Designing a minibinder against the bacterial chromosome partition protein Smc

The target was the bacterial chromosome partition protein Smc, represented by this sequence: MAEQARVLSVEVLEELRAALVLFKQEAAAALSSVALIIERVHVWLDQQERYWKQEIRKREQAVSEARLELQRRKLMQVLDRPPDTTEQEKALRRAQARLEEAERKLRAVKAWIVQWPRAVNEYRPSGQRLADFLEIEMPKLLAWMQGRIEALEAYLATQPPPSATPPASPPAECSSPPADLPS

The starting minibinder had this sequence: MKKLILKSIIELERDEDGKTLRLRQRFQLSEDIYYDISIEVNVDSPDQREIFEEAVEAALEAMAKLQS

Folding the sequences together gives this model.
Amino acid sequence: MAEQARVLSVEVLEELRAALVLFKQEAAAALSSVALIIERVHVWLDQQERYWKQEIRKREQAVSEARLELQRRKLMQVLDRPPDTTEQEKALRRAQARLEEAERKLRAVKAWIVQWPRAVNEYRPSGQRLADFLEIEMPKLLAWMQGRIEALEAYLATQPPPSATPPASPPAECSSPPADLPS
Amino acid sequence: MKKLILKSIIELERDEDGKTLRLRQRFQLSEDIYYDISIEVNVDSPDQREIFEEAVEAALEAMAKLQS
Repeated sequence: MAEQARVLSVEVLEELRAALVLFKQEAAAALSSVALIIERVHVWLDQQERYWKQEIRKREQAVSEARLELQRRKLMQVLDRPPDTTEQEKALRRAQARLEEAERKLRAVKAWIVQWPRAVNEYRPSGQRLADFLEIEMPKLLAWMQGRIEALEAYLATQPPPSATPPASPPAECSSPPADLPS
Repeated sequence: MKKLILKSIIELERDEDGKTLRLRQRFQLSEDIYYDISIEVNVDSPDQREIFEEAVEAALEAMAKLQS
């Protein structure tokens, strides 16, 4: 029964085409998501650079103020003894540690501003190759599959009921695609 | 014929030592066949690792907000 085998083949082709349409949609969405991630990381790094530059200025001022307070405490004397500067020394150490943290963060951000575009450039050929396949080759394949499906459906609709002896081949089918079609 | 799965996944991976990070796209074609592409970065310090992970998480959060 060639007619039953052809009906199963149409259904298989329809299912395969539908799966490929979904894959194209998912892969295109994934490429768009990565492109968005690339841009958002760049923007976020620029925002972080501005933020940590501001934090450094604020923390430099805090160190300066802590030094002045320590200096003022050192000039105070009680009964010819040196004043207790323990709290002022601790405050200065804390302010210096916070400044050092901000300086480390800014150096890390600046390093990424240089490194991130390089990593993106190494990725770009792979992403572009997939994008080109999805936008150029897959539409050709999907259209060819749709045409094959429509031709087979039209041929089956013009055939007599299954009890008749079928012809050896369907009416002139359109040309086959290049050899890359899945079987 | 093997069943077609035809899915794609984006995730952040790190090596055991945390020195290499990958933003990986996996394209699963069937149960046994897949194709991976990735953006790979090497980190020289804990601060660089932390900054990159925060950047990626911020980007993923922004994307989730746009899709909701």

All structures and outcomes described here were computed from models of the interface, and none was measured.

The first candidate, Ile10Ala, was predicted to leave the starting design as by far the better binder. Ile10, on the binder's first strand, had rested against target Ile37, and with alanine there the binder could no longer be placed reliably on the target. Alanine keeps only a methyl group, so the substitution probably removed nonpolar bulk that this patch needed. The starting sequence remained the working design.

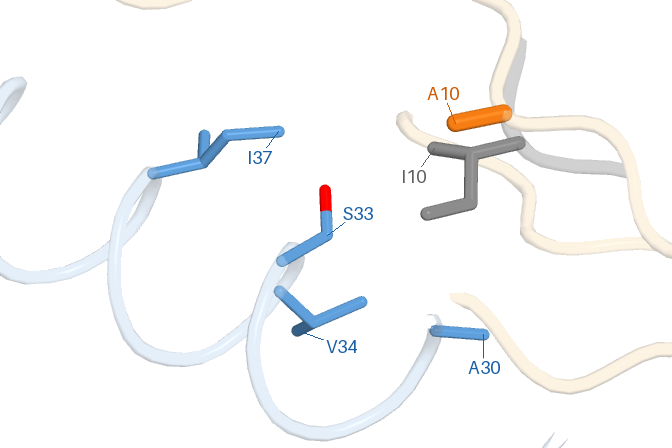
Ile10Ala is shown with the old side chain in gray, the new one in orange, and target Ala30, Ser33, Val34 and Ile37 in blue. Here and below, any dashes link polar atoms that lie close in one sampled model; only those that persist from model to model count as bonds in the text.

Introduced into the binder's helix, Ala55Ser left predicted affinity about the same and was not kept. Serine touched target Val41 and Trp44 just as alanine had, although binder Ala58 lost its contact with that tryptophan. The site seemed to have room for a hydroxyl group, but no hydrogen bond to the target appeared to reward it.

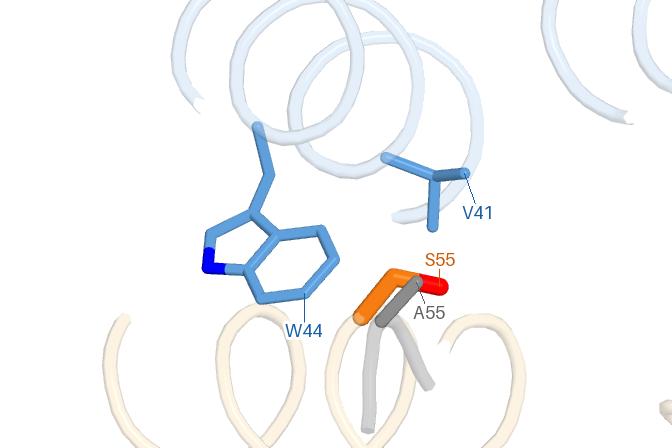
Ala55Ser is shown beside target Val41 and Trp44.

For Glu54Val, the modelled interface bound worse, and the candidate was dropped. Both side chains at this helix position lay against target Trp44. Binder Ile51 gained a contact with that ring while binder Ala58 lost one, and binder Val41 parted from target Trp116. Valine branches close to the backbone and suits helices less well than glutamate, which may have unsettled the surrounding packing.

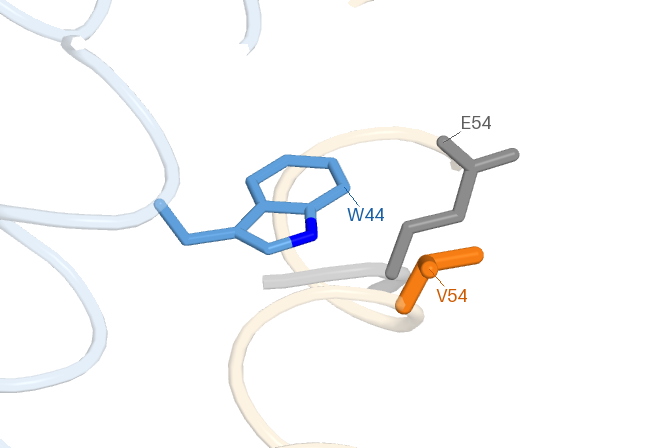
Glu54Val is shown next to target Trp44.

Ile39Leu was expected to bind far more weakly than the working design and was set aside. From the binder's third strand, Ile39 had reached target Ile38, Trp116, Ala119 and Tyr123, whereas the leucine variant gave no dependable model of the complex. The two residues have the same atoms and differ in branching, so this pocket probably depended on shape as well as hydrophobicity. Isoleucine's greater preference for strands may also have mattered.

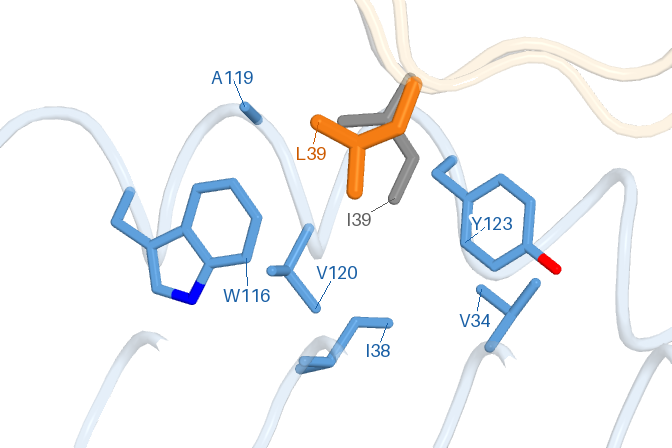
Ile39Leu is shown among target Ile38, Trp116, Ala119 and Tyr123.

With Leu60Tyr, the candidate roughly matched the working design in predicted binding and did not replace it. Tyrosine preserved this helix position's contact with target Ile37, while binder Val41 lost touch with target Trp116. The larger ring was apparently tolerated, but it found no additional partner.

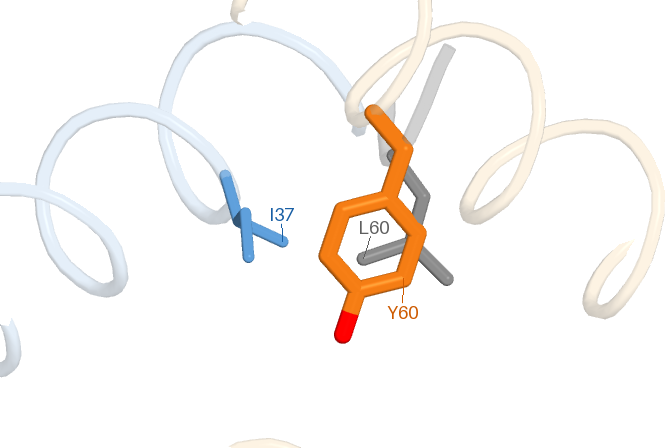
Leu60Tyr is shown alongside target Ile37.

Placed in the loop before the binder's first strand, Lys7Glu severely compromised predicted affinity and was discarded. Lys7 had only grazed target Glu26, yet the variant had no well-defined position on the target. Reversing the charge could have turned a mild attraction into repulsion, since charges interact without close packing. So faint a contact, however, did not by itself explain a loss this large.

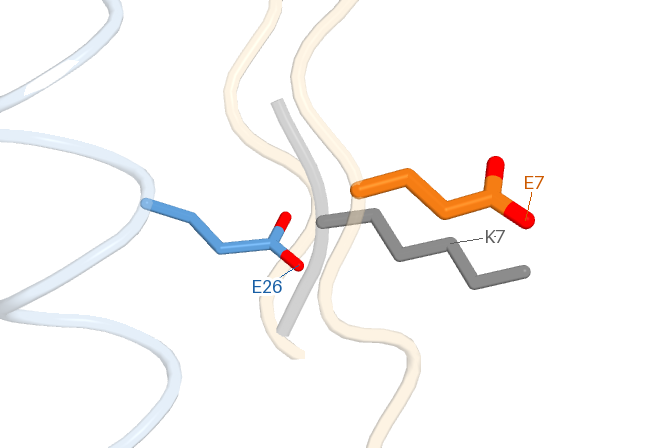
Lys7Glu is shown near target Glu26.

For Met63Glu, the interface was computed to bind better, and this candidate became the working design. Methionine, late in the binder's helix, had leaned on target Ser33, Leu36 and Ile37. In this model glutamate touched only Ser33 but formed a hydrogen bond with it, and binder Ala58 drew away from target Trp44. A carboxylate is a good acceptor for a serine hydroxyl, and that polar match plausibly outweighed the lost nonpolar contacts.

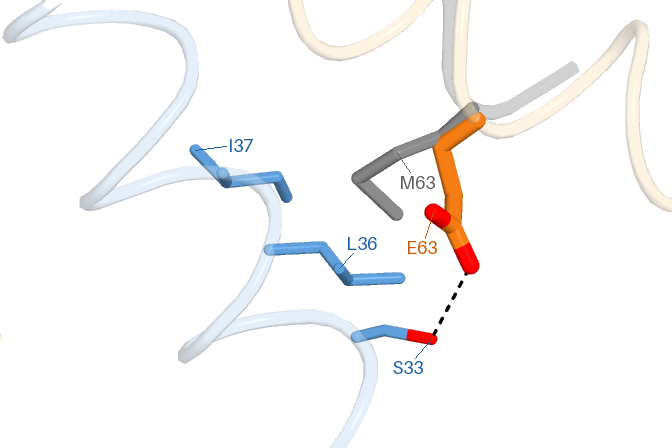
Met63Glu is shown with target Ser33, Leu36 and Ile37.

Tyr35Glu was expected to bind more weakly than the new working design and was not retained. Neither residue at this position on the binder's third strand made a lasting contact with the target, so the contacts offered no explanation. One possibility was that tyrosine, which suits strands better than glutamate, helped support the binder's own fold.

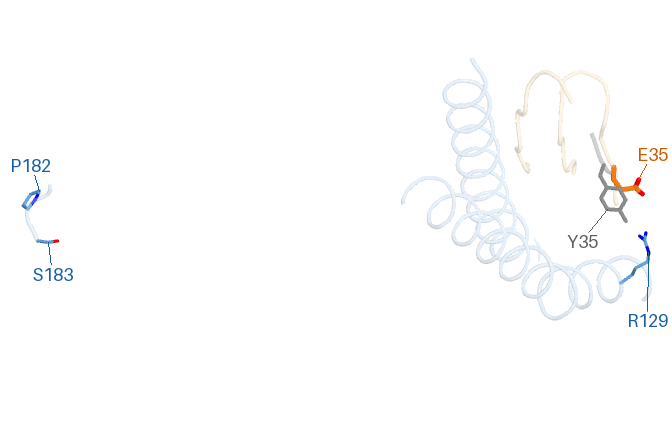
Tyr35Glu is shown with target Arg129, Pro182 and Ser183.

When Ile39Leu was tried again, now alongside Glu63, the working design remained the far better predicted binder and was kept. Isoleucine's fit against target Ile38, Trp116, Ala119 and Tyr123 again gave way to a complex that could not be modelled with confidence. The gain in the binder's helix evidently did not relax the requirement on its strand.

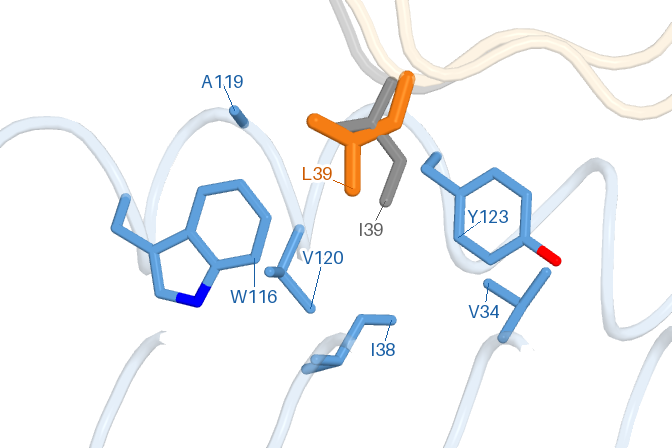
Ile39Leu is shown surrounded by target Val34, Ile38, Trp116, Ala119, Val120 and Tyr123.

Made near the start of the binder's helix, Gln48Val sharply lowered predicted affinity and was rejected. Glutamine had lain against target Ala108 and Trp112, with a hydrogen bond from its backbone to the tryptophan. The valine variant's placement was too uncertain for its contacts to be read. Although valine has the same backbone groups, its short, branched side chain may have both lost the packing and distorted the turn of helix that presented them.

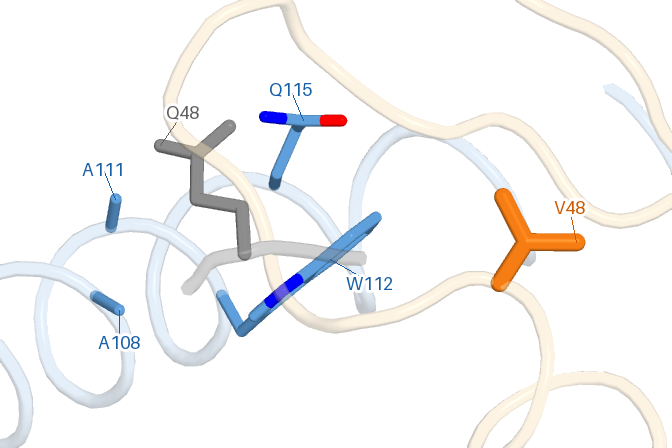
Gln48Val is shown overlaid on the working design's pose, near target Ala108, Ala111, Trp112 and Gln115.

For Ile37Leu, on the binder's third strand, the modelled interface bound better, and the substitution joined Met63Glu in the working design. Leucine met the same target residues as isoleucine had: Tyr123, Ser126 and Leu130. With no new partner to account for the gain, a reasonable inference was that branching farther from the backbone gave a closer fit. The same exchange had fared badly at binder position 39, so a conservative substitution had to be judged site by site.

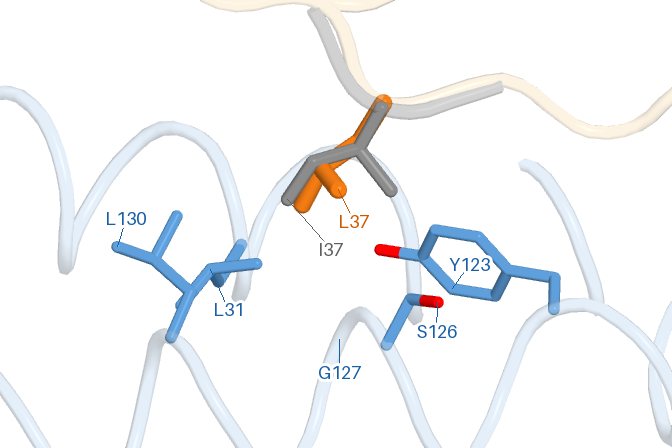
Ile37Leu is shown with target Leu31, Tyr123, Ser126, Gly127 and Leu130.

Phe52Ile was expected to bind more tightly than the working design and was carried forward with Ile37Leu/Met63Glu. At this position in the binder's helix, both residues nestled against target Trp112 and Trp116, so an aromatic ring was not needed to engage the tryptophans. The only change in contacts was that binder Leu6 separated from target Phe23, which did not explain an improvement. The smaller isoleucine may simply have sat more comfortably beside two bulky rings.

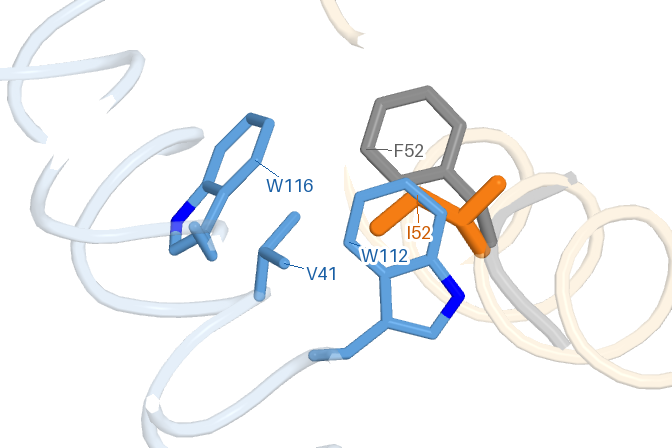
Phe52Ile is shown beside target Val41, Trp112 and Trp116.

Asp47Glu left the working design as the better predicted binder and was not adopted. Aspartate, at the beginning of the binder's helix, had formed salt bridges with both target Arg104 and Lys105. Glutamate rested on Arg104 and kept that bridge but lost Lys105, and farther away binder Gln67 lost a hydrogen bond to target Ser33. Since the charge was unchanged, the extra methylene probably carried the carboxylate past the spot where it could serve both partners.

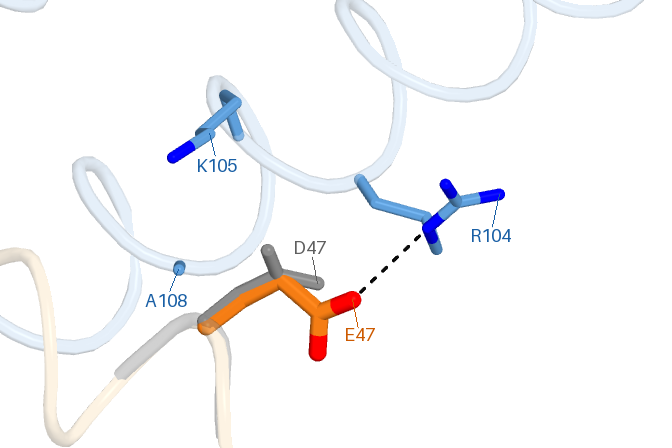
Asp47Glu is shown near target Arg104, Lys105 and Ala108.

Introduced late in the binder's helix, Glu63Thr reduced predicted affinity, so glutamate stayed. In the model of the current working design, Glu63 stretched along target Ser33, Leu36 and Ile37 and made a salt bridge with target Arg40. Threonine reached only Ser33. Elsewhere, binder Leu60 gained a contact with target Ile37, and binder Met1 lost one with target Leu16. Methionine had offered length and threonine polarity, but glutamate probably did best because it combined reach with a negative charge.

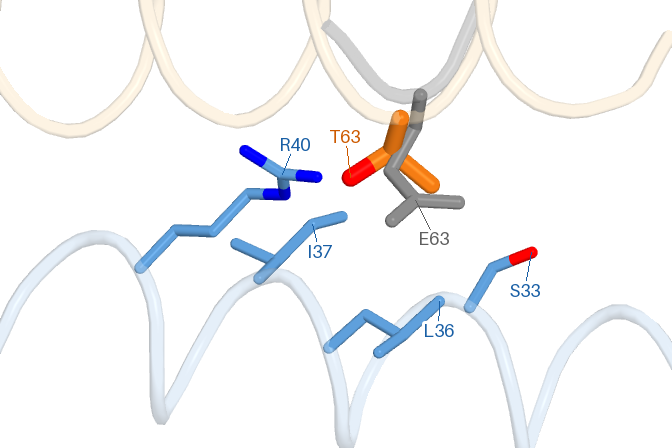
Glu63Thr is shown with target Ser33, Leu36, Ile37 and Arg40.

For Val56Ala, the interface was computed to bind far worse, and the candidate was dropped. Valine and alanine at this helix position both merely brushed target Val41, so the contacts did not account for the result. Valine may have helped hold the binder's helix against its own strands. As with Tyr35, having little contact with the target did not make a binder residue free to change.

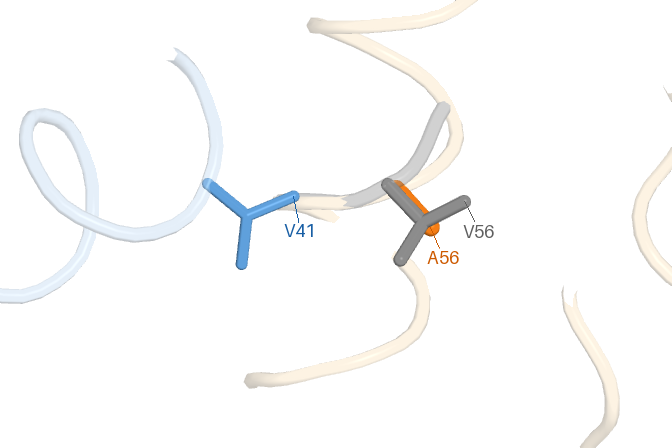
Val56Ala is shown next to target Val41.

Phe27Leu was expected to bind about as tightly as the working design and was not taken up. From the binder's second strand, phenylalanine had covered target Phe23, Ala27, Ala30, Leu31 and Leu130, of which leucine retained only Phe23 and Leu130. Binder Leu6 traded target Leu22 for Leu20 and Phe23, and binder Ser8 met target Glu26, while binder Met1 and Gln25 lost contact with target Leu16 and Val34, respectively. The new contacts may have offset the lost ones, suggesting that this end of the interface could adjust to a smaller nonpolar residue.

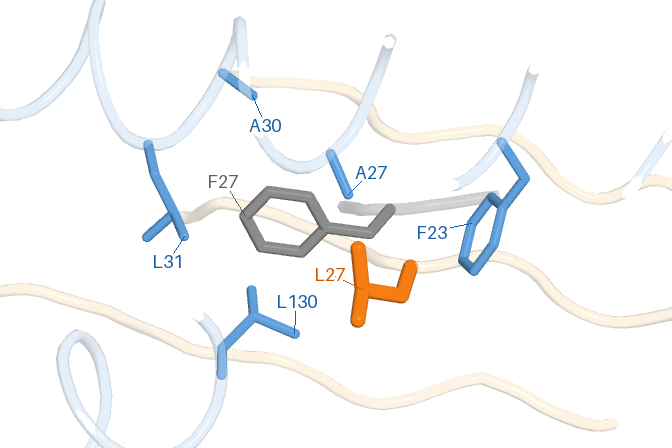
Phe27Leu is shown among target Phe23, Ala27, Ala30, Leu31 and Leu130.

Ala59Trp was predicted to fall far behind the working design as a binder and was discarded. Alanine, in the binder's helix, had been tucked against target Ile37 and Arg40, while the tryptophan variant yielded no trustworthy arrangement of the two proteins. Where a methyl group already reached the target, there was probably no room for an indole ring.

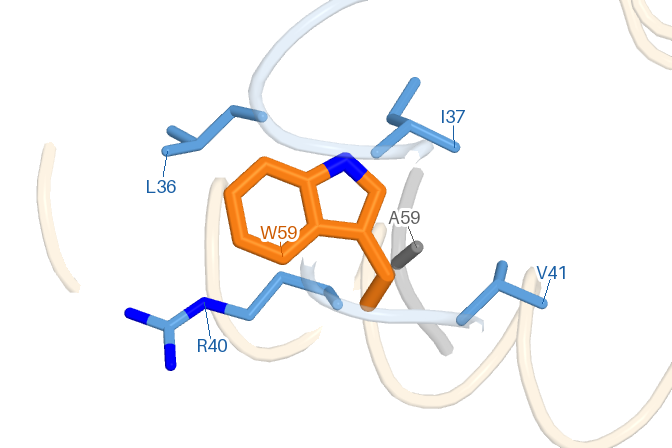
Ala59Trp is shown with target Leu36, Ile37, Arg40 and Val41.

The best design overall, Ile37Leu/Phe52Ile/Met63Glu, had a confidently modelled interface and was predicted to bind far better than the starting minibinder. Its sequence was: MKKLILKSIIELERDEDGKTLRLRQRFQLSEDIYYDLSIEVNVDSPDQREIIEEAVEAALEAEAKLQS

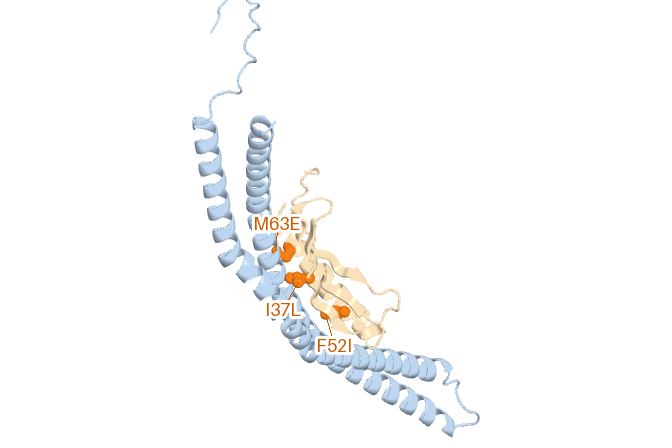
The final complex is shown with the target in pale blue, the binder in pale orange, and the side chains changed by Ile37Leu/Phe52Ile/Met63Glu as orange spheres.

Taken together, the predictions favored a binder that laid well-fitted nonpolar side chains along the target's helices. On the binder's strands, that meant Ile10 against target Ala30, Val34 and Ile37, Leu37 against target Tyr123, Ser126 and Leu130, and Ile39 against target Ile38, Trp116, Ala119 and Tyr123. Binder position 27 accepted either phenylalanine or leucine. In the binder's helix, the models favored Gln48 beside target Trp112, Ile52 against target Trp112 and Trp116, and a small residue at position 59. They also favored an acid of suitable length toward each end of that helix, with the shorter Asp47 for target Arg104 and Lys105 and the longer Glu63 for target Ser33 and Arg40.

Serine at binder position 55 and tyrosine at 60 were tolerated without predicted benefit. The predictions argued against trimming binder Ile10 or Val56 to alanine, placing valine at 48 or 54, putting glutamate at 7 or 35, or crowding position 59 with tryptophan. They also disfavored leucine at 39 and glutamate at 47, where this target appeared to need a particular shape and length as well as suitable chemistry.